Scientist: The target is the FlgN protein from Proteinivoraceae, or possibly one domain of it. The site is mostly helical, with an adjoining loop, and the binder is a nanobody.

Target sequence: MREIYIKKMAENLKEQTKGYKELLKYSEEKRAALVLAKMEALDSIIQQEEELIKKLGAFELERLEIQKNLANALNIPHEDLRWENLKNILKKEEQQHLQGITEELRKVIEKIADVNALNKKLLDQSLKMVQLSLNTIAGEEEKIYSKTPKPKGKGGSFLDIKA

Starting nanobody: QVQLVESGGGLVQTGDSLRLSCAASGRTFSTYAMGWFRQAPGKERELVAAINEILRITYYADFAKGRFTISRDNAKNMLYLRMSSLKPEDTAVYYCAASRAFFLLTSADEVDYWGQGTQVTVSS

In silico complex, binder last:
């Protein structure tokens, strides 16, 4: 029973690592979409990201259940099953295996944190640029209409800039 | 470089409600696992509630289920613990906690940053 739950823990952590690597990929794609102002791509990426976050949340709750089952199999209280206690109970190669997986996972999450911080700044800058552009266009239209006679020229002149 | 500052503690009566607040600084709030722990006199710190923003999930200790609610306000960088139906056994110093760890914060050993704590005293 002990070996089954240790194996399930390693499998769960590998699945979480795989999922977080995919989440990092979506975070980078979101950055690219923000830079290029591609709103349809951004919406699609956000949808995929949310489905993945839901899946990862389920994996984390599963990990807590595996931890409870492992504690029961070891005849120790659930609240006493900590990494430090696990270290004293695991074989050396089991400990090294889990450490390797969790260390890789930690590195990926730190990269996600960095990219997410950048994406927040890019979104804020994009919103400011849109707001500034809207204010400038509105102000220029006011000035143009108040001081400039209506132009006679052909269609497609200076006021035909379309989104 | 992460700072956590709790507020909202105090003296209340059995059955009362109280909301604790935690102001977080740095990038902790948007990407780190966060939670509330408490420490009664002569006891070790124990989990009350945890939240993970990346995973958008919460976890509660058994004594807190149905009575306490953890929540976040990302715009204000605030973490909250709403406590209702308070009992004398809820008397403790309550700590805001943050972890660089990727998991739900369920053990004090995993905490990287602690707040200074806020006293909650529930009289009978």
């Amino acid at each position: 029973m002990r070996e089954i739950y240790i194996k399930k823990m390693a499998e769960n952590l590998k699945e979480q690592t795989k999922g977080y690597k995919e989440l990092l990929k979506y975070s980078e794609e979101k950055r690219a979409a923000l830079v290029l102002a591609k709103m349809e791509a951004l919406d699609s990426i956000i949808q995929q990201e949310e489905e993945l976050i839901k899946k990862l949340g389920a994996f984390e709750l599963e990990r807590l259940e595996i931890q409870k089952n492992l504690a029961n199999a070891l005849n120790i209280p659930h609240e006493d099953l900590r990494w430090e206690n696990l270290k004293n109970i695991l074989k050396k190669e089991e400990q090294q295996h889990l450490q390797g997986i969790t260390e890789e996972l930690r590195k990926v999450i730190e990269k996600i944190a960095d990219v997410n911080a950048l994406n927040k700044k890019l979104l804020d800058q994009s919103l400011k640029m849109v707001q500034l552009s809207l204010n400038t266009i509105a102000g220029e239209e006011e000035k143009i209409y108040s001081k400039t006679p209506k132009p006679k020229g052909k269609g497609g002149s200076f006021l035909d800039i379309k989104a | 470089q992460v700072q956590l500052v709790e507020s909202g503690g105090g003296l209340v009566q059995t059955g009362d409600s109280l909301r604790l607040s935690c102001a977080a600084s740095g990038r902790t709030f948007s990407t780190y696992a966060m939670g509330w722990f408490r420490q009664a006199p002569g006891k070790e710190r124990e989990l009350v509630a945890a939240i993970n923003e990346i995973l958008r999930i919460t976890y509660y200790a058994d004594f807190a289920k149905g009575r306490f609610t953890i929540s976040r306000d990302n715009a204000k960088n605030m973490l909250y613990l709403r406590m209702s139906s308070l009992k004398p056994e809820d008397t403790a110093v309550y700590y805001c906690a943050a972890s660089r760890a990727f998991f739900l914060l369920t053990s004090a050993d995993e905490v990287d940053y602690w707040g200074q704590g806020t006293q909650v005293t529930v009289s009978s």

How should I read the results?

Colleague: Both the structures and the binding outcomes are computed, not measured. Numbering runs sequentially along each chain, without an antibody scheme. Mutations are always in the nanobody, and the residues they touch are the target's.

Scientist: Start with Leu104Lys in CDR3. The leucine packs against Glu60, and its backbone hydrogen-bonds to it.

Colleague: Predicted affinity decreases sharply, and no reliable binding mode emerges. Despite the nearby acid, this spot probably needs a nonpolar side chain.

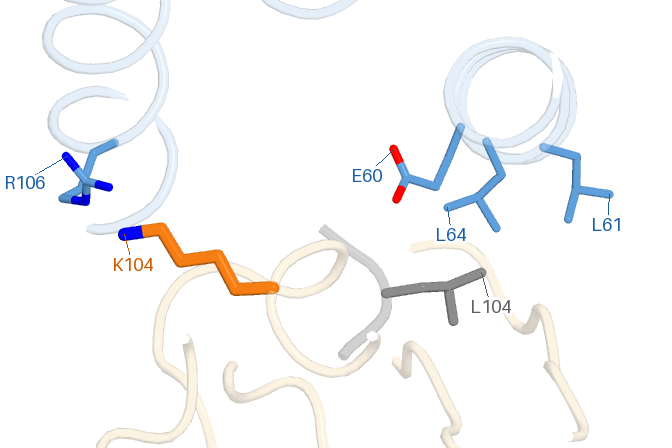
Leu104Lys is overlaid on the earlier pose near Glu60 and Leu64, with the old side chain gray, the new one orange and target residues blue. Dashes in these pictures mark polar contacts in a single prediction; the description keeps to bonds found in a majority of the models.

Scientist: What about Ser107Glu, also in CDR3? The serine only grazes Arg82.

Colleague: It is predicted to destabilize the complex. Pairing with the arginine sounds plausible, but the mutant's placement is too uncertain to explain the loss.

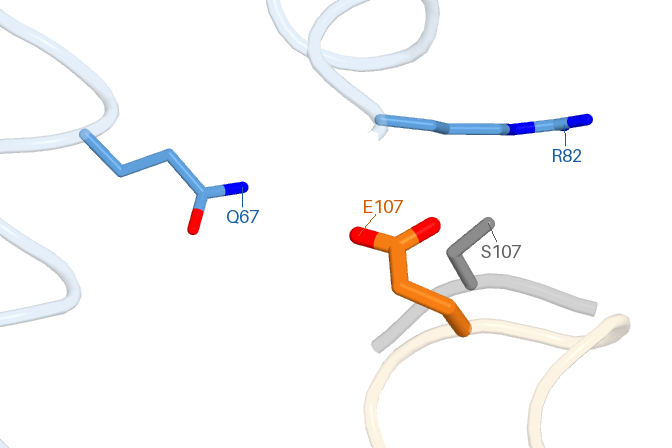
Ser107Glu is shown with target Gln67 and Arg82.

Scientist: In CDR2, Ile54 lightly brushes Tyr20, Leu23, Ile53 and Ile109. What does Ile54Leu do?

Colleague: Predicted affinity increases, making this mutant the template. Leucine packs against Leu23 and the pose shifts, although the nanobody's Asp109 loses its salt bridge to Arg82. Branching farther from the backbone may suit this hydrophobic patch.

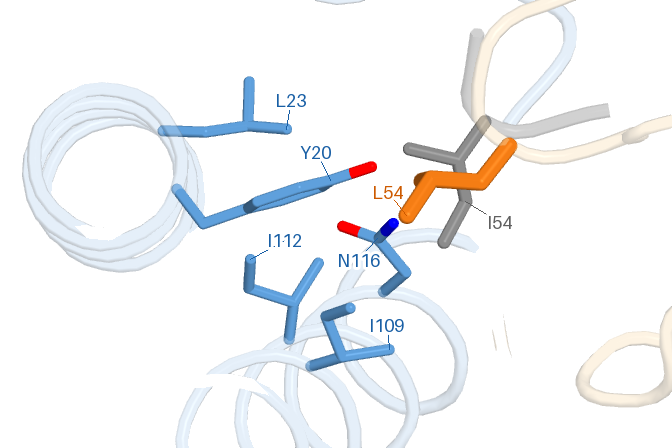
Ile54Leu is shown with target Tyr20, Leu23 and Ile109.

Scientist: The nanobody's Leu105, in CDR3, has no consistent partner. And Leu105Asp?

Colleague: That is predicted to stabilize the complex, so the template now includes it. In a shifted pose, aspartate forms a salt bridge with Arg63, hydrogen-bonds to Gln67 and the Trp83 backbone, and packs against Leu64. These partners apparently outweigh repulsion from nearby Glu60.

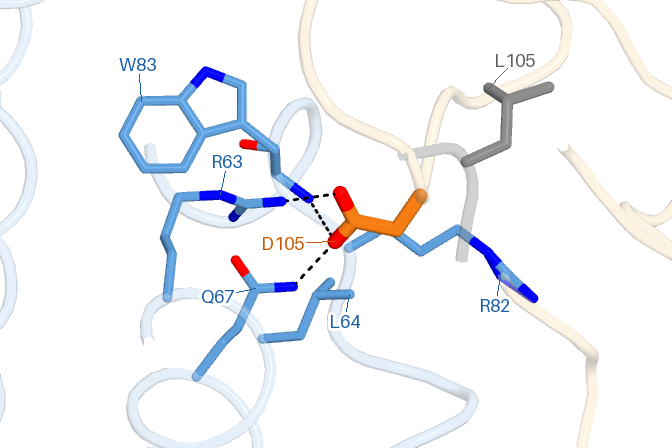
Leu105Asp is shown with target Arg63, Gln67 and Trp83.

Scientist: How about Thr31Ile in CDR1, where threonine rests on Ala113?

Colleague: Predicted affinity is essentially unchanged, and the template keeps threonine. Isoleucine reaches Ile109 as well, but the nanobody's Leu55 loses Tyr20, so gains and losses may cancel.

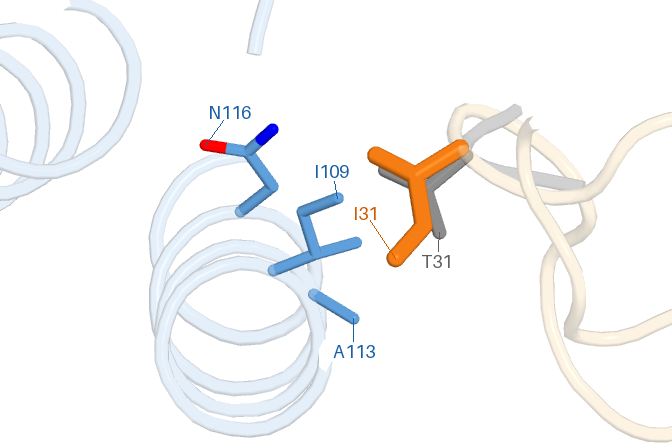
Thr31Ile is shown with target Ile109 and Ala113.

Scientist: That Leu55, in CDR2, lies against Tyr20, Leu56, Gly57 and Glu60. What happens with Leu55Pro?

Colleague: The mutation is predicted to destabilize the complex severely. Proline keeps only Leu56 and Glu60, the pose moves, and the nanobody's Leu104 loses its backbone hydrogen bond. The short, rigid ring probably cannot fill leucine's space.

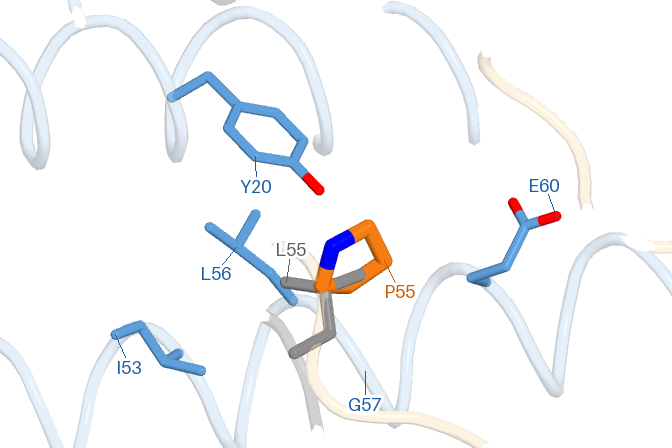
Leu55Pro is shown with target Tyr20, Leu56, Gly57 and Glu60.

Scientist: And Leu55Tyr, at the same spot?

Colleague: Predicted affinity decreases. Tyrosine retains leucine's partners except Tyr20, while the nanobody's Arg56 loses its salt bridge to Glu50. The larger ring may disturb its CDR2 neighbors.

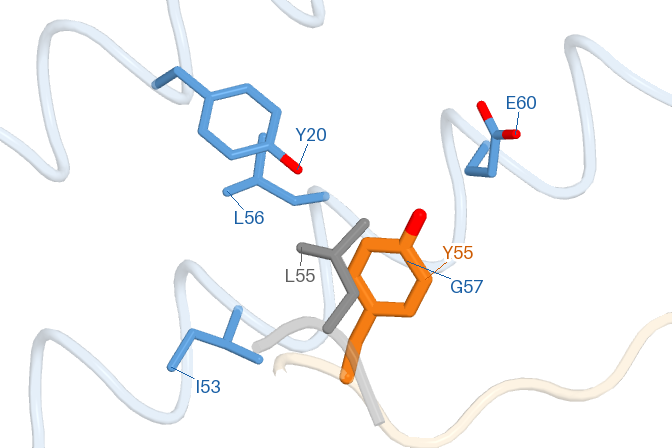
Leu55Tyr is shown with target Tyr20, Leu56, Gly57 and Glu60.

Scientist: Phe102 in CDR3 packs against the target's Leu105 and Ile109. What of Phe102Met?

Colleague: There is no appreciable change in predicted affinity, so phenylalanine stays. Methionine keeps both partners and adds Thr102 and Arg106, suggesting that hydrophobic bulk matters here more than aromaticity.

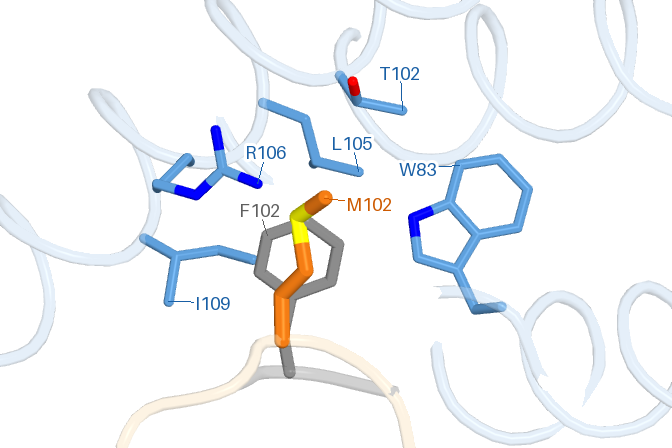
Phe102Met is shown with target Thr102, Leu105, Arg106 and Ile109.

Scientist: What if Leu55Phe replaces the leucine lying over Gly57 and its neighbors?

Colleague: A large decrease in affinity is predicted. Phenylalanine touches Tyr20, Leu56 and Gly57 but misses Glu60, and the salt bridge to Glu50 disappears again. An aromatic ring seems the wrong shape, though the contacts don't explain why this fares worse than tyrosine.

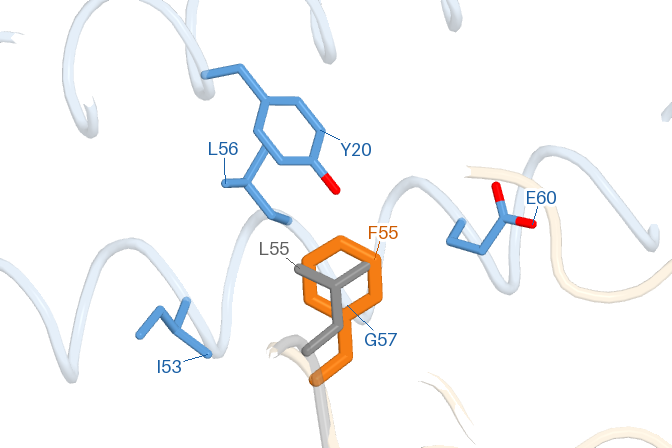
Leu55Phe is shown with target Tyr20, Leu56, Gly57 and Glu60.

Scientist: That leucine also touches an acid, Glu60. How does Leu55Arg fare?

Colleague: It is predicted to destabilize the complex greatly. Arginine forms a salt bridge with Glu60 and hydrogen-bonds to Gln16 and Tyr20, but gives up Leu56 and Gly57. The polar bonds apparently cannot replace close nonpolar packing.

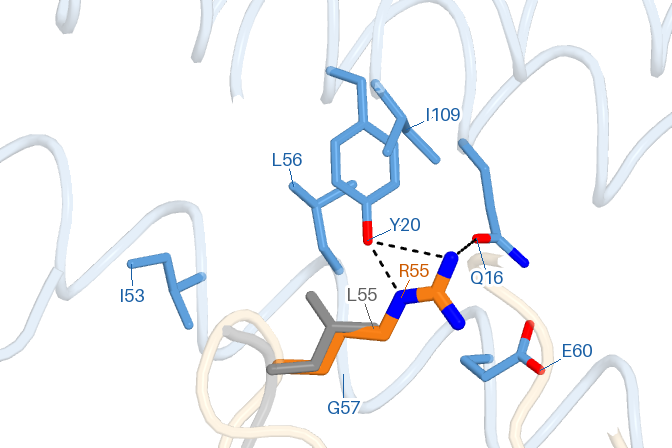
Leu55Arg is shown with target Gln16, Tyr20 and Glu60.

Scientist: In the current template, Ser107 touches and hydrogen-bonds to Glu84. What does Ser107Gln give?

Colleague: A decrease in predicted affinity. Glutamine lies against Arg82 instead, and the nanobody's Phe103 loses Trp83. A longer side chain may unsettle the fit against the target's loop.

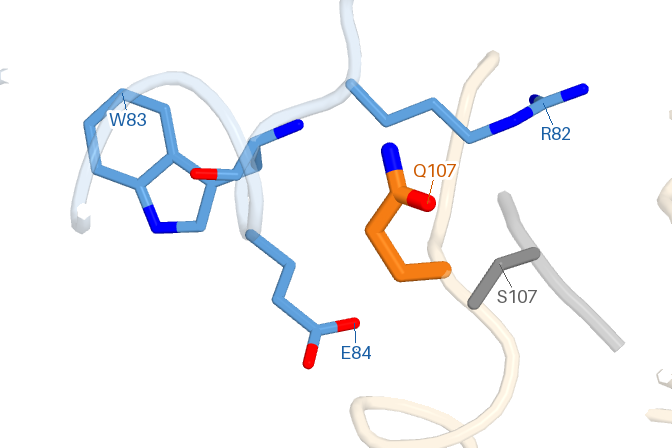
Ser107Gln is shown with target Arg82, Trp83 and Glu84.

Scientist: Phe103 itself, in CDR3, packs against Leu13, Arg63 and Trp83. What about Phe103Asp?

Colleague: Predicted affinity decreases steeply. Aspartate scarcely reaches Arg63, the pose shifts, and neighboring Leu104 loses its backbone hydrogen bond and its packing against Leu64. The ring probably anchors this stretch of CDR3.

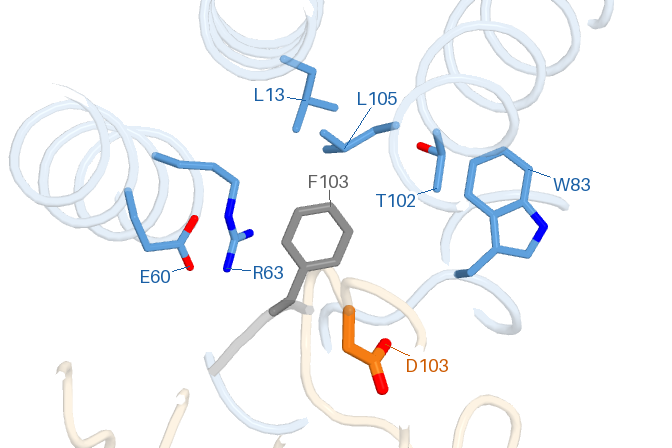
Phe103Asp is shown with target Leu13, Arg63 and Trp83.

Scientist: Thr106, in CDR3, makes no lasting contact. And Thr106Leu?

Colleague: This one is predicted to stabilize the complex and becomes the template. Leucine only skims Arg82, but the nanobody's framework Asp62 gains packing and a backbone hydrogen bond with Glu79, and Phe103 regains Glu60. The benefit may be indirect, through the shape of CDR3.

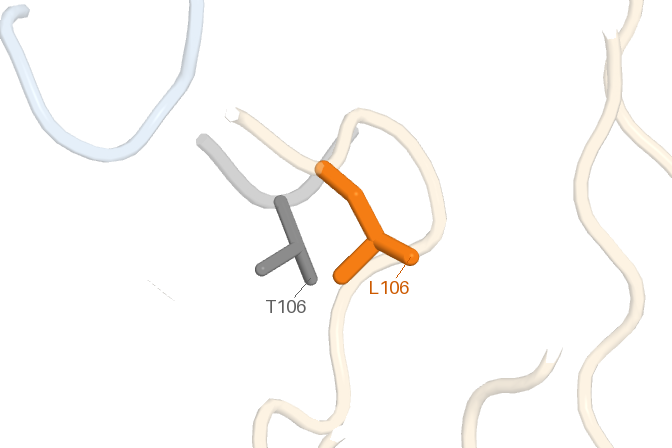
Thr106Leu is shown with no target residue close enough to be drawn.

Scientist: Ser107 now only brushes Arg82 and Glu84. What happens with Ser107Trp?

Colleague: Affinity is predicted to decrease. Tryptophan packs against Arg82 and Trp83, but the nanobody's Tyr59 loses a hydrogen bond to Arg82, and Asp62 lets go of Glu79. Every replacement tried here is larger than serine, so space may be limited.

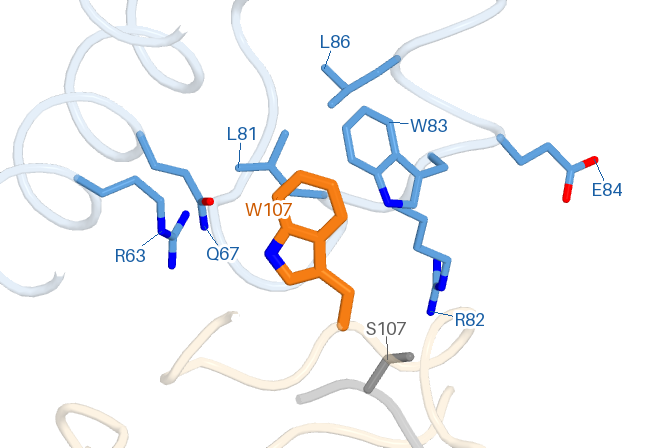
Ser107Trp is shown with target Arg82, Trp83 and Glu84.

Scientist: How about Leu54Val? In this template, the leucine lightly touches Tyr20, Leu23 and Ile53.

Colleague: The complex is predicted to be destabilized. Valine just grazes Ile53, and Asp62 again loses Glu79. Like isoleucine, it branches next to the backbone, which may limit its reach toward Leu23.

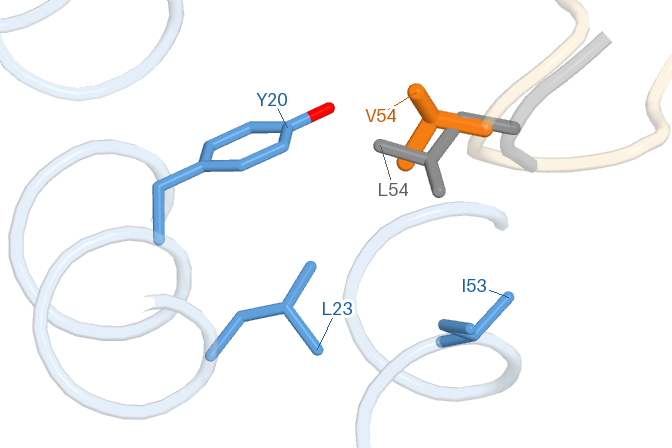
Leu54Val is shown with target Tyr20, Leu23 and Ile53.

Scientist: And Leu55Met, with leucine still against Tyr20, Leu56, Gly57 and Glu60?

Colleague: Predicted affinity decreases here too. Methionine holds only Gly57 and Glu60. Being hydrophobic seems insufficient without leucine's branched shape.

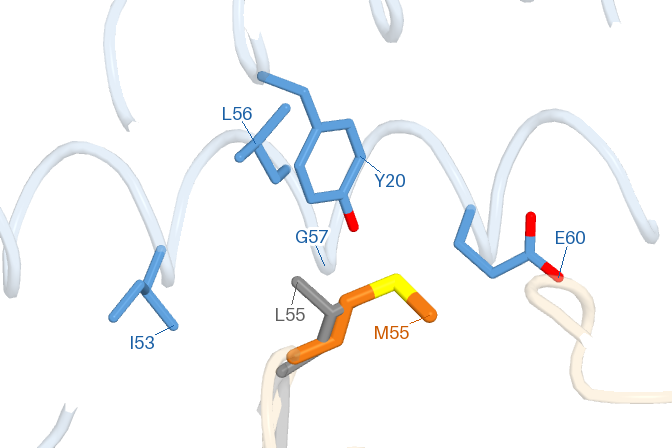
Leu55Met is shown with target Tyr20, Leu56, Gly57 and Glu60.

Scientist: Phe103 now contacts the target's Leu13, Glu60, Arg63, Trp83 and Leu105. What does Phe103Leu do?

Colleague: It is predicted to destabilize the complex, though less than aspartate does. Leucine keeps only Arg63 and Trp83, and is probably too small to span the pocket.

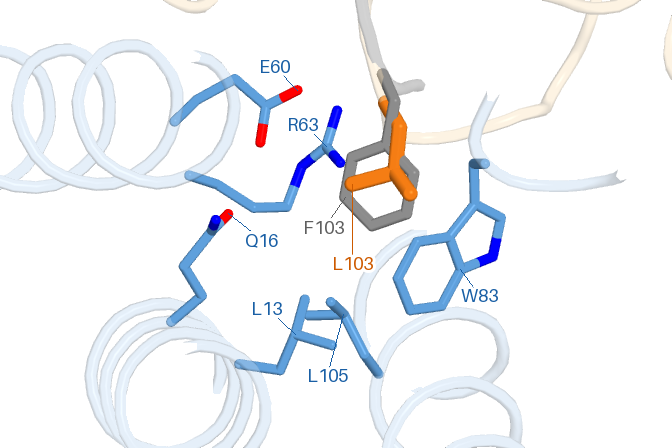
Phe103Leu is shown with target Leu13, Arg63, Trp83 and Leu105.

Scientist: What about Asp105Tyr? The aspartate bonds to Arg63, Gln67 and the Trp83 backbone.

Colleague: Predicted affinity decreases. The pose shifts, and tyrosine makes only glancing contacts, without the salt bridge or hydrogen bonds. That supports the idea that this position needs a compact acid.

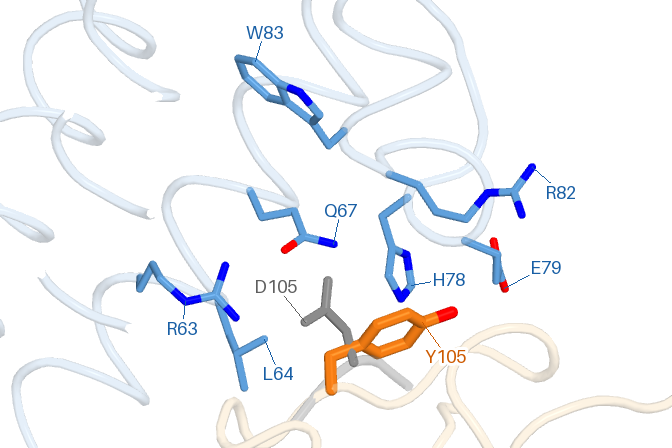
Asp105Tyr is shown with target Arg63, Gln67 and Trp83.

Scientist: So which design is best overall?

Colleague: The template carrying Ile54Leu, Leu105Asp and Thr106Leu. Its predicted affinity is far above that of the starting nanobody, and its interface is modelled with confidence.

Final nanobody: QVQLVESGGGLVQTGDSLRLSCAASGRTFSTYAMGWFRQAPGKERELVAAINELLRITYYADFAKGRFTISRDNAKNMLYLRMSSLKPEDTAVYYCAASRAFFLDLSADEVDYWGQGTQVTVSS

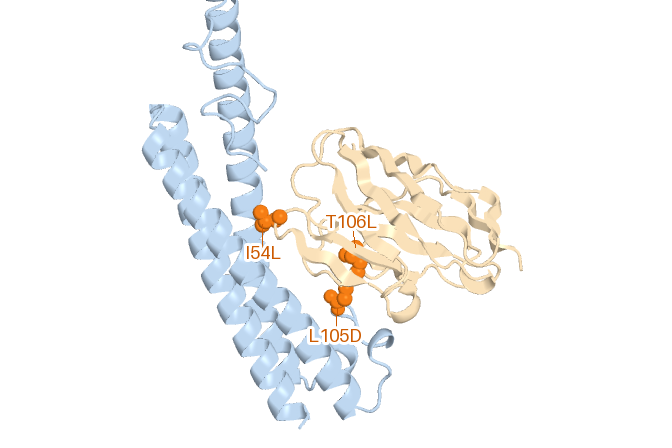
The whole final complex is shown with the target pale blue, the nanobody pale orange and the side chains that differ from the start as orange spheres.

Scientist: What does this target want from a binder?

Colleague: The predictions favor closely fitted hydrophobic side chains alongside a well-placed acid. In CDR2, that means leucine at 54, near the target's Leu23, and at 55, across Tyr20, Leu56, Gly57 and Glu60. In CDR3, they favor phenylalanine or methionine at 102, phenylalanine at 103, leucine at 104 and 106, and aspartate at 105 facing the target's Arg63, Gln67 and Trp83. They argue against a charge in place of Leu55, Phe103 or Leu104, against reshaping Leu55 even with another hydrophobic residue, and against enlarging Ser107.